Engineer: The target is a bacterial Rieske domain-containing protein.

Target sequence: MSAFVKAARVAELAPGTMKQVAIGPRRVLLANVGGQFFAVDDTCTHEDASLSRGVLRGEWVKCPLHGSRFNVRTGEVVEDPASETLATYPVRIEGDEVWIGTPS

Starting nanobody, with both chains numbered sequentially: EVQLVESGGGLVQPGGSLTLSCAASGSISGLILLAWYRQAPGKKRELVAGIYSDGSTEYMDSVKGRFTISRDNAKNSVYLQMNSLRAEDTAVYYCAALSVNGGSYQWYWGQGTLVTVSS

The two are predicted to dock like this:
Amino acid sequence: MSAFVKAARVAELAPGTMKQVAIGPRRVLLANVGGQFFAVDDTCTHEDASLSRGVLRGEWVKCPLHGSRFNVRTGEVVEDPASETLATYPVRIEGDEVWIGTPS
Amino acid sequence: EVQLVESGGGLVQPGGSLTLSCAASGSISGLILLAWYRQAPGKKRELVAGIYSDGSTEYMDSVKGRFTISRDNAKNSVYLQMNSLRAEDTAVYYCAALSVNGGSYQWYWGQGTLVTVSS
């Protein structure tokens, strides 16, 4: 079962933006895509780079290092050189708070 | 259909003050946040200040102590008092509202008002 922890309040992320959040030892990319929140691993699976330092366009994030693109909803690779999916995390919005679930 | 209308922007000298106002054109059911965001050329839109339905406030670090957000629930209005203005405060300022009804979240945005801080 997932342990949910508060990651942000809703004002911290306007639609179309993303940020890195720390959930214990994990670095998680939290994105607001058109008013919906998604969470994936912040580390690009091709080489260690912070995806939150890249570019978010629609549902896709582009790694700043070699330009791999991932879908933030599904974690899937949509543009090489990356070949491995990102882990995704459940997101729950409660009132004005954004909560992220982690494997327990 | 709800529209947010900002006013109060303009040109001001460093160290000066401005008050931004934002009024909703109708009622917003389920309102949970009224906020000001800003965007300078070449930068991402960023939160300046927000006021939640429980009255709690949130400010970006660089404006704490200089800016004050307040609201008038009867008028569905939010205000931003900006004191001790600096050149880096130059940006288009956007009023925003967030509502939730039946688990469905809706953002509302104004058109923006320009604040220029220059000598």

Analyst: All structures here are modeled, so every effect on binding is a prediction, not a measurement.

Engineer: What does the first step, I32S/W107Y in the binder, do?

Analyst: It is predicted to diminish binding greatly. In the starting design, I32 in CDR1 rests against target D96, and W107 in CDR3 against target P15. Both side chains shrink, but the variant has no reliable placement to show which change matters.

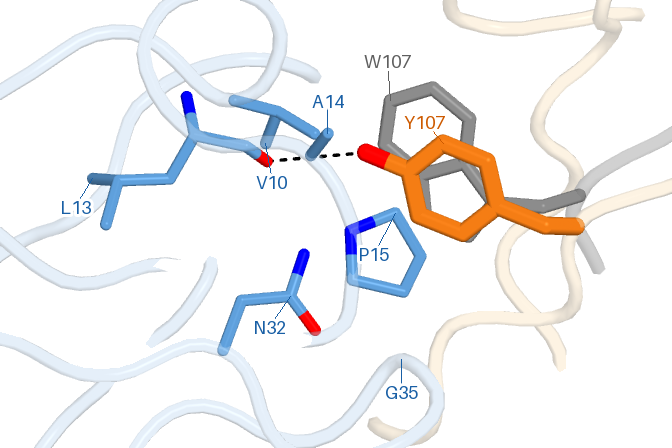
Binder W107Y, old side chain gray and new orange, with target residues including P15 and N32 in blue. Here and below, any dashes link polar atoms that lie close in one sampled model; a bond that most other predictions lack is treated as absent in the text.

Engineer: And I32Y/Y52F?

Analyst: Computed binding drops sharply. Y52 in CDR2 lies against target R9, A11 and D96 and hydrogen-bonds to the A11 backbone. Phenylalanine lacks the hydroxyl for that bond, though with the pose uncertain, added bulk at binder position 32 could also be responsible.

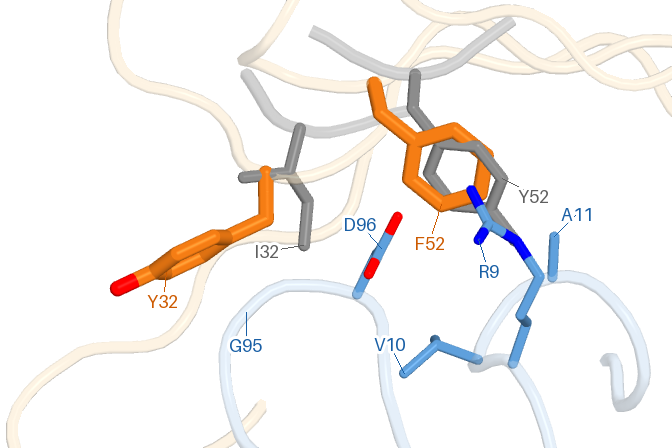
Binder I32Y/Y52F with target R9, A11 and D96.

Engineer: What about L34V/S104R?

Analyst: That is predicted to be neutral. Neither position holds a steady contact with the target before or after, which probably explains the tolerance. The starting sequence remains the working design.

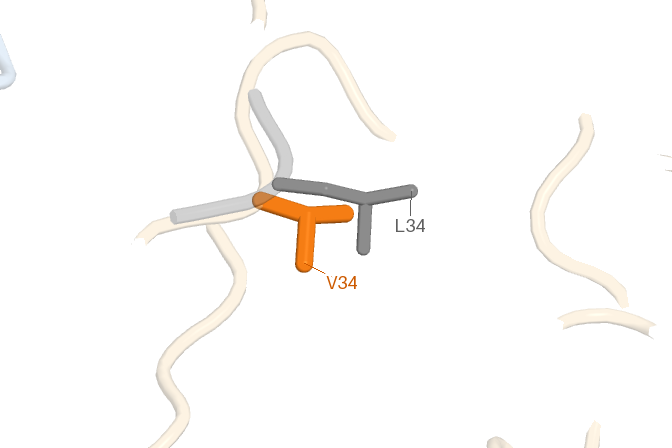
Binder L34V, with no target residue near enough to draw.

Engineer: How does Y52R/S56M fare?

Analyst: It ranks far lower, with no dependable pose. Binder S56 normally hydrogen-bonds to target R9, a job methionine does poorly. Replacing the Y52 ring with a positive charge near that same arginine may add repulsion.

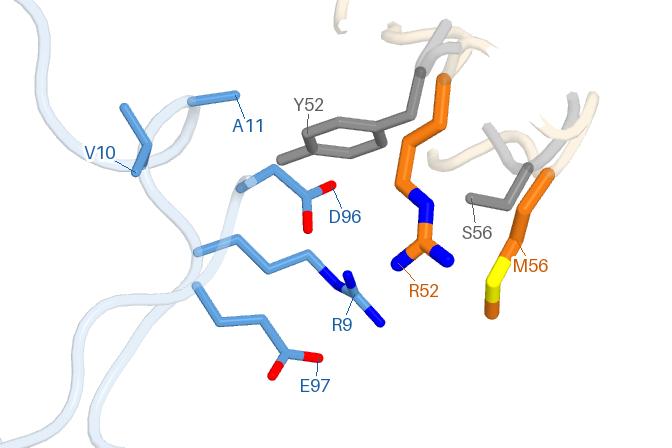
Binder Y52R/S56M with target R9, A11 and D96.

Engineer: What happens with L33V/W107F?

Analyst: The variant is predicted to bind much worse. L33 in CDR1 sits against target A11, and binder W107 covers target P15. The smaller replacements may not reach these partners, but the complex is too uncertain to confirm that.

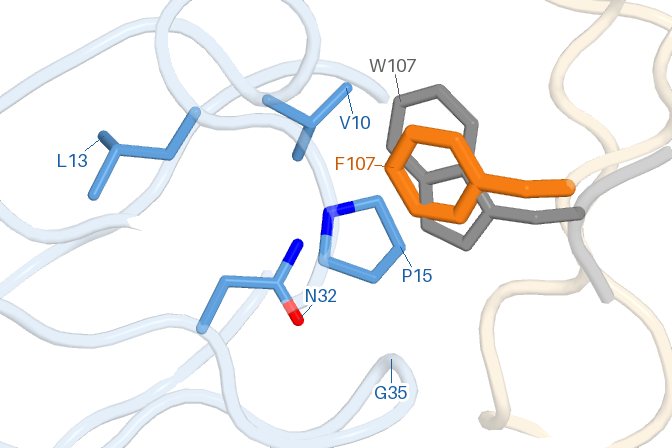
Binder W107F with target P15, N32 and G35.

Engineer: And L33N/E58T?

Analyst: It is predicted to be strongly deleterious, and no clear binding mode emerges. Threonine removes the binder's negative charge near target E12, which should help. Perhaps putting polar asparagine where leucine met the methyl group of target A11 costs more.

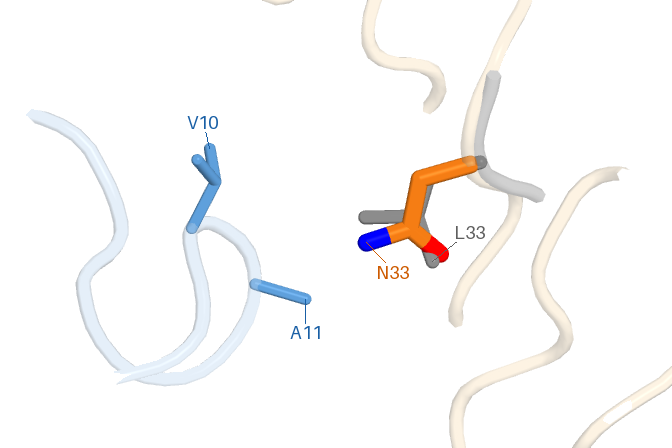
Binder L33N with target V10 and A11.

Engineer: What does I32K/W107Y do?

Analyst: Computed binding goes down. Binder Y107 keeps the contact with target P15 and adds a hydrogen bond to target N32, while binder Y105 reaches target V10. However, K32 loses isoleucine's contact with target D96 despite their opposite charges, and binder L98 and W109 let go of target V10 and A14. These losses plausibly outweigh the gains.

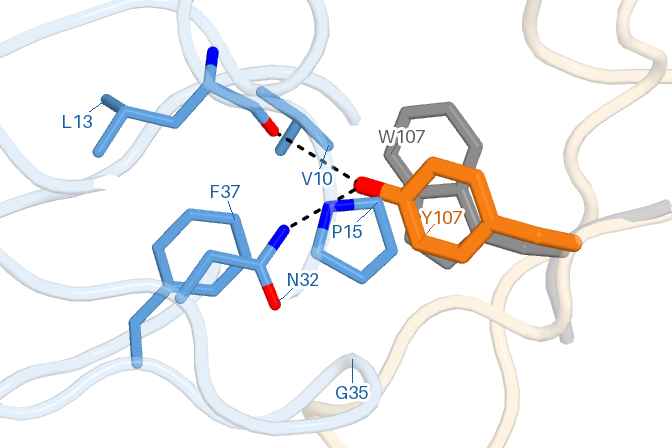
Binder W107Y with target P15, N32 and F37.

Engineer: How about L33F/D54W?

Analyst: It ranks much lower and cannot be placed reliably. Binder D54 only grazes target R9, while L33 fits against target A11. Large rings at these positions may crowd the interface.

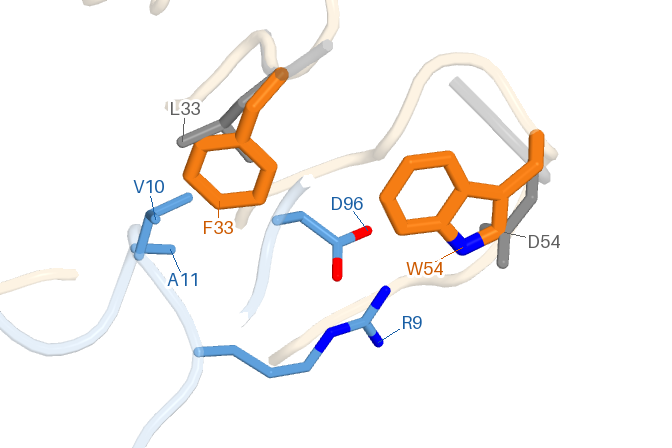
Binder L33F/D54W, laid onto the earlier design's pose, with target R9 and A11.

Engineer: And I32Q/Y52T?

Analyst: This step is predicted to diminish binding severely, again without a trustworthy pose. Threonine probably cannot span target R9, A11 and D96 as tyrosine does, and glutamine replaces the nonpolar side chain resting on D96.

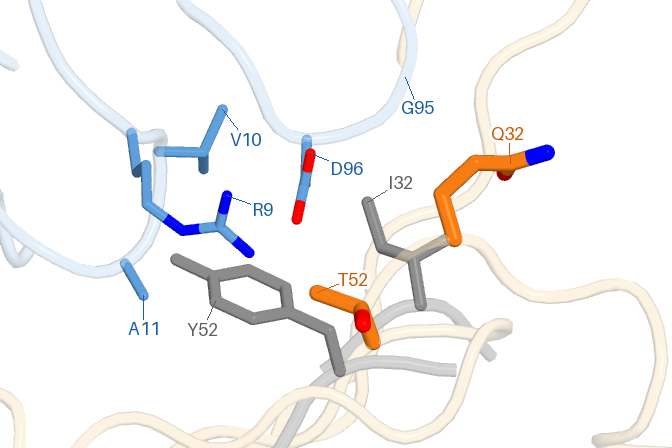
Binder I32Q/Y52T with target R9, A11 and D96.

Engineer: What about Y105I/W107Y?

Analyst: It is predicted to boost binding greatly and becomes the working design. In CDR3, Y105 touched target I93 and hydrogen-bonded to the G95 backbone. I105 nestles among target V10, G35 and I93, forming a backbone-to-backbone hydrogen bond with G35. Binder Y107 retains target P15, adds G35 and hydrogen-bonds to N32.

The pose shifts too. Binder I32 gains target V10, binder V100 meets target I93, and binder D54 forms a salt bridge with target R9. Binder Y37, L98 and W109 lose their links to target A11, V10 and A14, respectively. Compact isoleucine may let the loop settle closer, but neither mutation is tested alone.

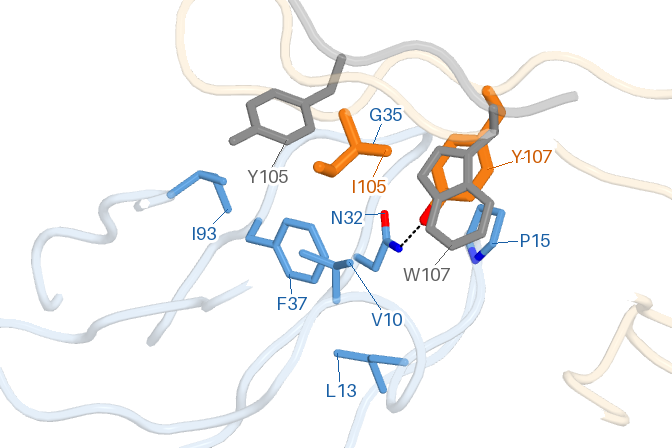
Binder Y105I/W107Y with target V10, P15, N32, G35 and I93.

Engineer: From there, what does I32L/L98I do?

Analyst: Computed binding falls steeply. Binder position 32 keeps target D96 but trades V10 for G95, and the salt bridge to target R9 disappears. Binder position 98 merely brushes target V10 either way. The lost contacts may contribute, though they hardly explain so large a drop.

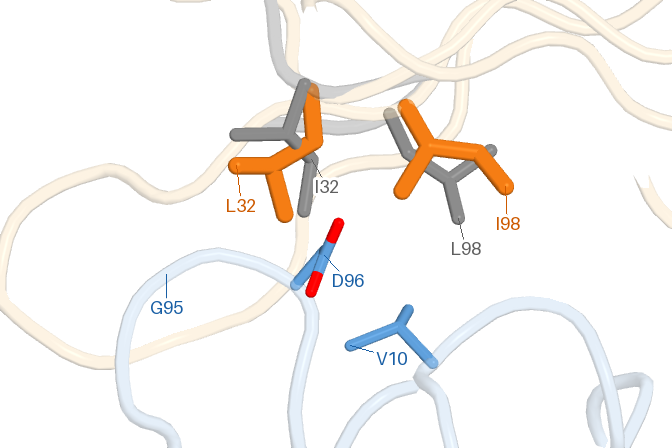
Binder I32L/L98I with target V10, G95 and D96.

Engineer: And E58R/I105Q?

Analyst: That variant is predicted to bind far worse, in a different pose. Binder R58 meets target P25, while Q105 touches target V5 and I23 and hydrogen-bonds to the backbones of A22 and G24. Losing isoleucine's nonpolar fit against target V10 and I93 may unseat the binder.

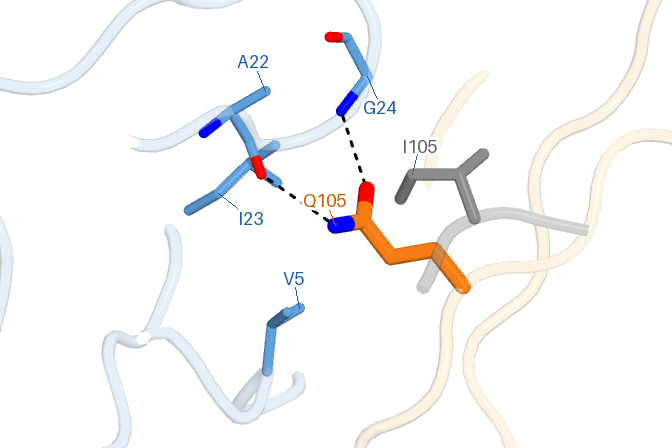
Binder I105Q, with the old binder laid onto the new pose, near target V5, A22, I23 and G24.

Engineer: How does I32F/E58I do?

Analyst: It ranks higher and is carried forward into the working design. Binder F32 lies against target G95 and D96, where isoleucine touched V10 and D96. I58 rests on target E12, replacing a glutamate that put like charges together.

Binder Y52 gives up its target R9 contact and A11 hydrogen bond for a bond to D96. Binder Y37 regains its bond to the target A11 backbone, and K44 reaches target T17, while the salt bridge to target R9 goes. Relieved repulsion and the new ring could both help.

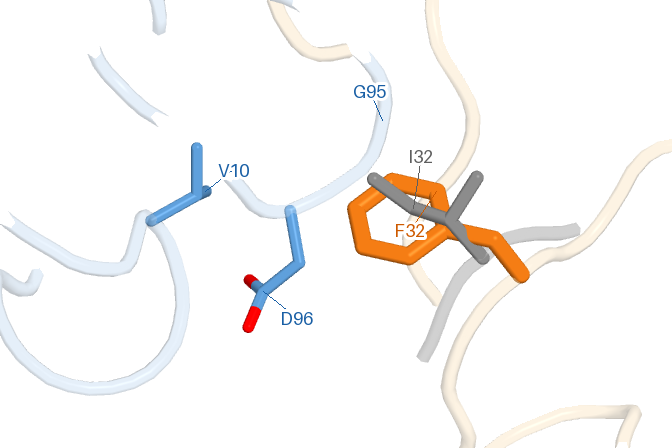
Binder I32F with target V10, G95 and D96.

Engineer: What about F32L/I105F?

Analyst: It is predicted to be highly deleterious. Binder L32 keeps target D96 but loses G95. F105 preserves the target V10 contact and G35 backbone bond while adding F37 and I93, so extra contacts need not mean a better fit.

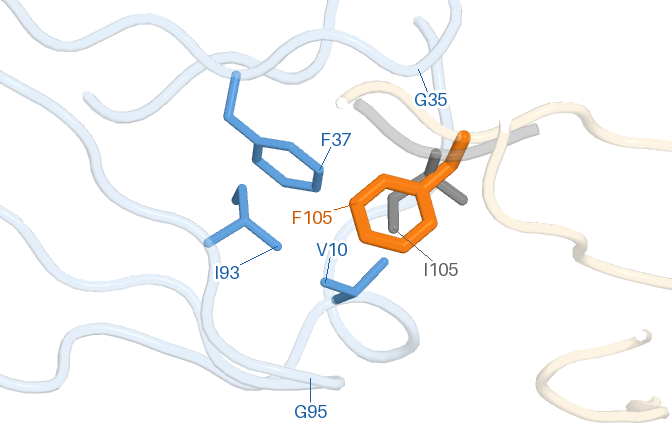
Binder I105F with target V10, F37 and I93.

Engineer: And G103L/I105N?

Analyst: Computed binding goes far down. Binder N105 adds a hydrogen bond to the target G35 backbone but abandons V10, possibly a poor exchange. Binder position 103 goes from skimming target I93 to skimming Q36. Binder I58 and S104 release target E12 and Q36, although K44 gains a bond to the target M18 backbone.

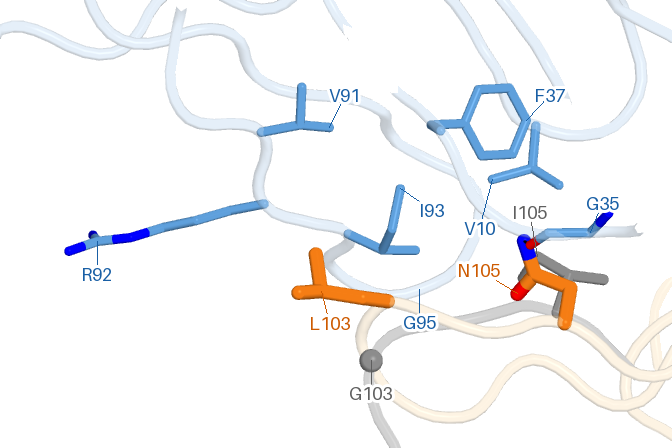
Binder G103L/I105N with target V10, G35 and I93.

Engineer: What does I58L/I105F give?

Analyst: It is predicted to bind worse. Binder position 58 moves from target E12 to R9, and F105 again adds target F37 and I93. The drop is milder than with F32L/I105F, suggesting that F32L costs more than I58L.

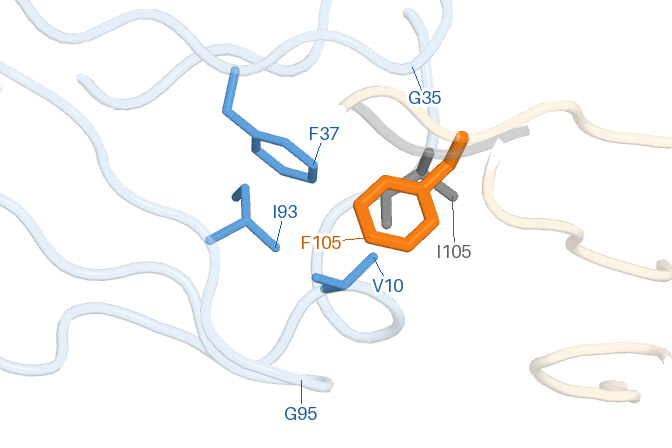
Binder I105F with target V10, G35, F37 and I93.

Engineer: How about L33F/Y107W?

Analyst: It ranks far lower, with no convincing placement. Tryptophan lacks the hydroxyl that presumably bonds to target N32, and phenylalanine may again be too bulky beside target A11.

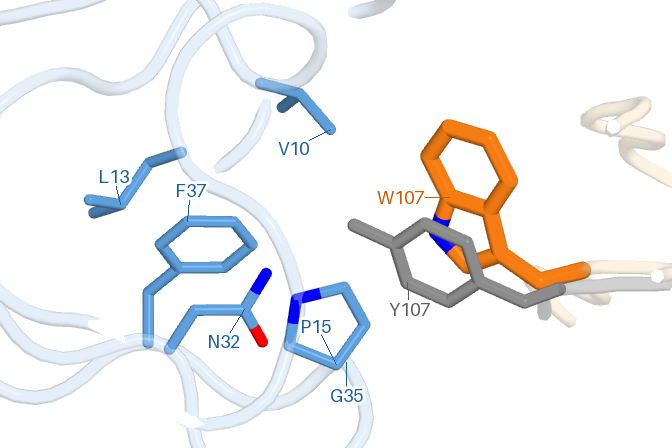
Binder Y107W, laid onto the earlier design's pose, with target P15, N32 and G35.

Engineer: And L33M/I105T?

Analyst: This pair is predicted to diminish binding sharply. Binder M33 still touches target A11, now joined by binder L98. T105 keeps target V10 and the G35 backbone bond and also leans on G35, while binder F32 loses target G95. These modest changes do not readily explain the result.

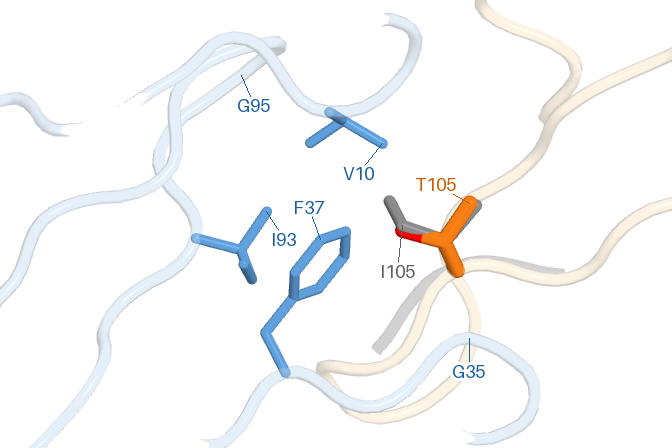
Binder I105T with target V10, G35 and I93.

Engineer: Which design is best overall?

Analyst: The one carrying I32F/E58I/Y105I/W107Y, which has a confidently modeled interface and is predicted to bind far better than the start.

Its sequence: EVQLVESGGGLVQPGGSLTLSCAASGSISGLFLLAWYRQAPGKKRELVAGIYSDGSTIYMDSVKGRFTISRDNAKNSVYLQMNSLRAEDTAVYYCAALSVNGGSIQYYWGQGTLVTVSS

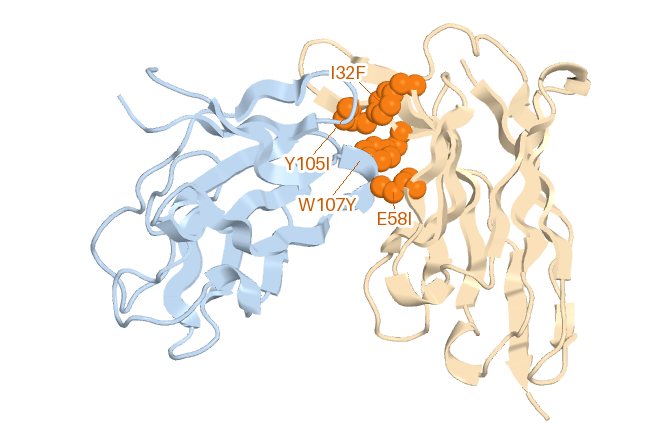
The whole final complex, target pale blue and binder pale orange, with side chains that differ from the start as orange spheres.

Engineer: What does this target want from a binder?

Analyst: In CDR3, the predictions favor a compact nonpolar isoleucine at 105, touching target V10 and pairing its backbone with G35. Alongside it they favor tyrosine at 107, covering target P15 and hydrogen-bonding to N32.

In CDR1, they favor phenylalanine at 32 over target G95 and D96, and leucine at 33 against target A11. In CDR2, they favor tyrosine at 52 bonding to target D96, and uncharged isoleucine at 58 beside target E12. The binder's framework adds contacts through Y37, K44, L47 and W109.

They argue against replacing binder L33 or Y52, putting polar residues at 32 or 105, or enlarging I105 to phenylalanine. Because every step pairs two mutations, each single-position preference remains an inference.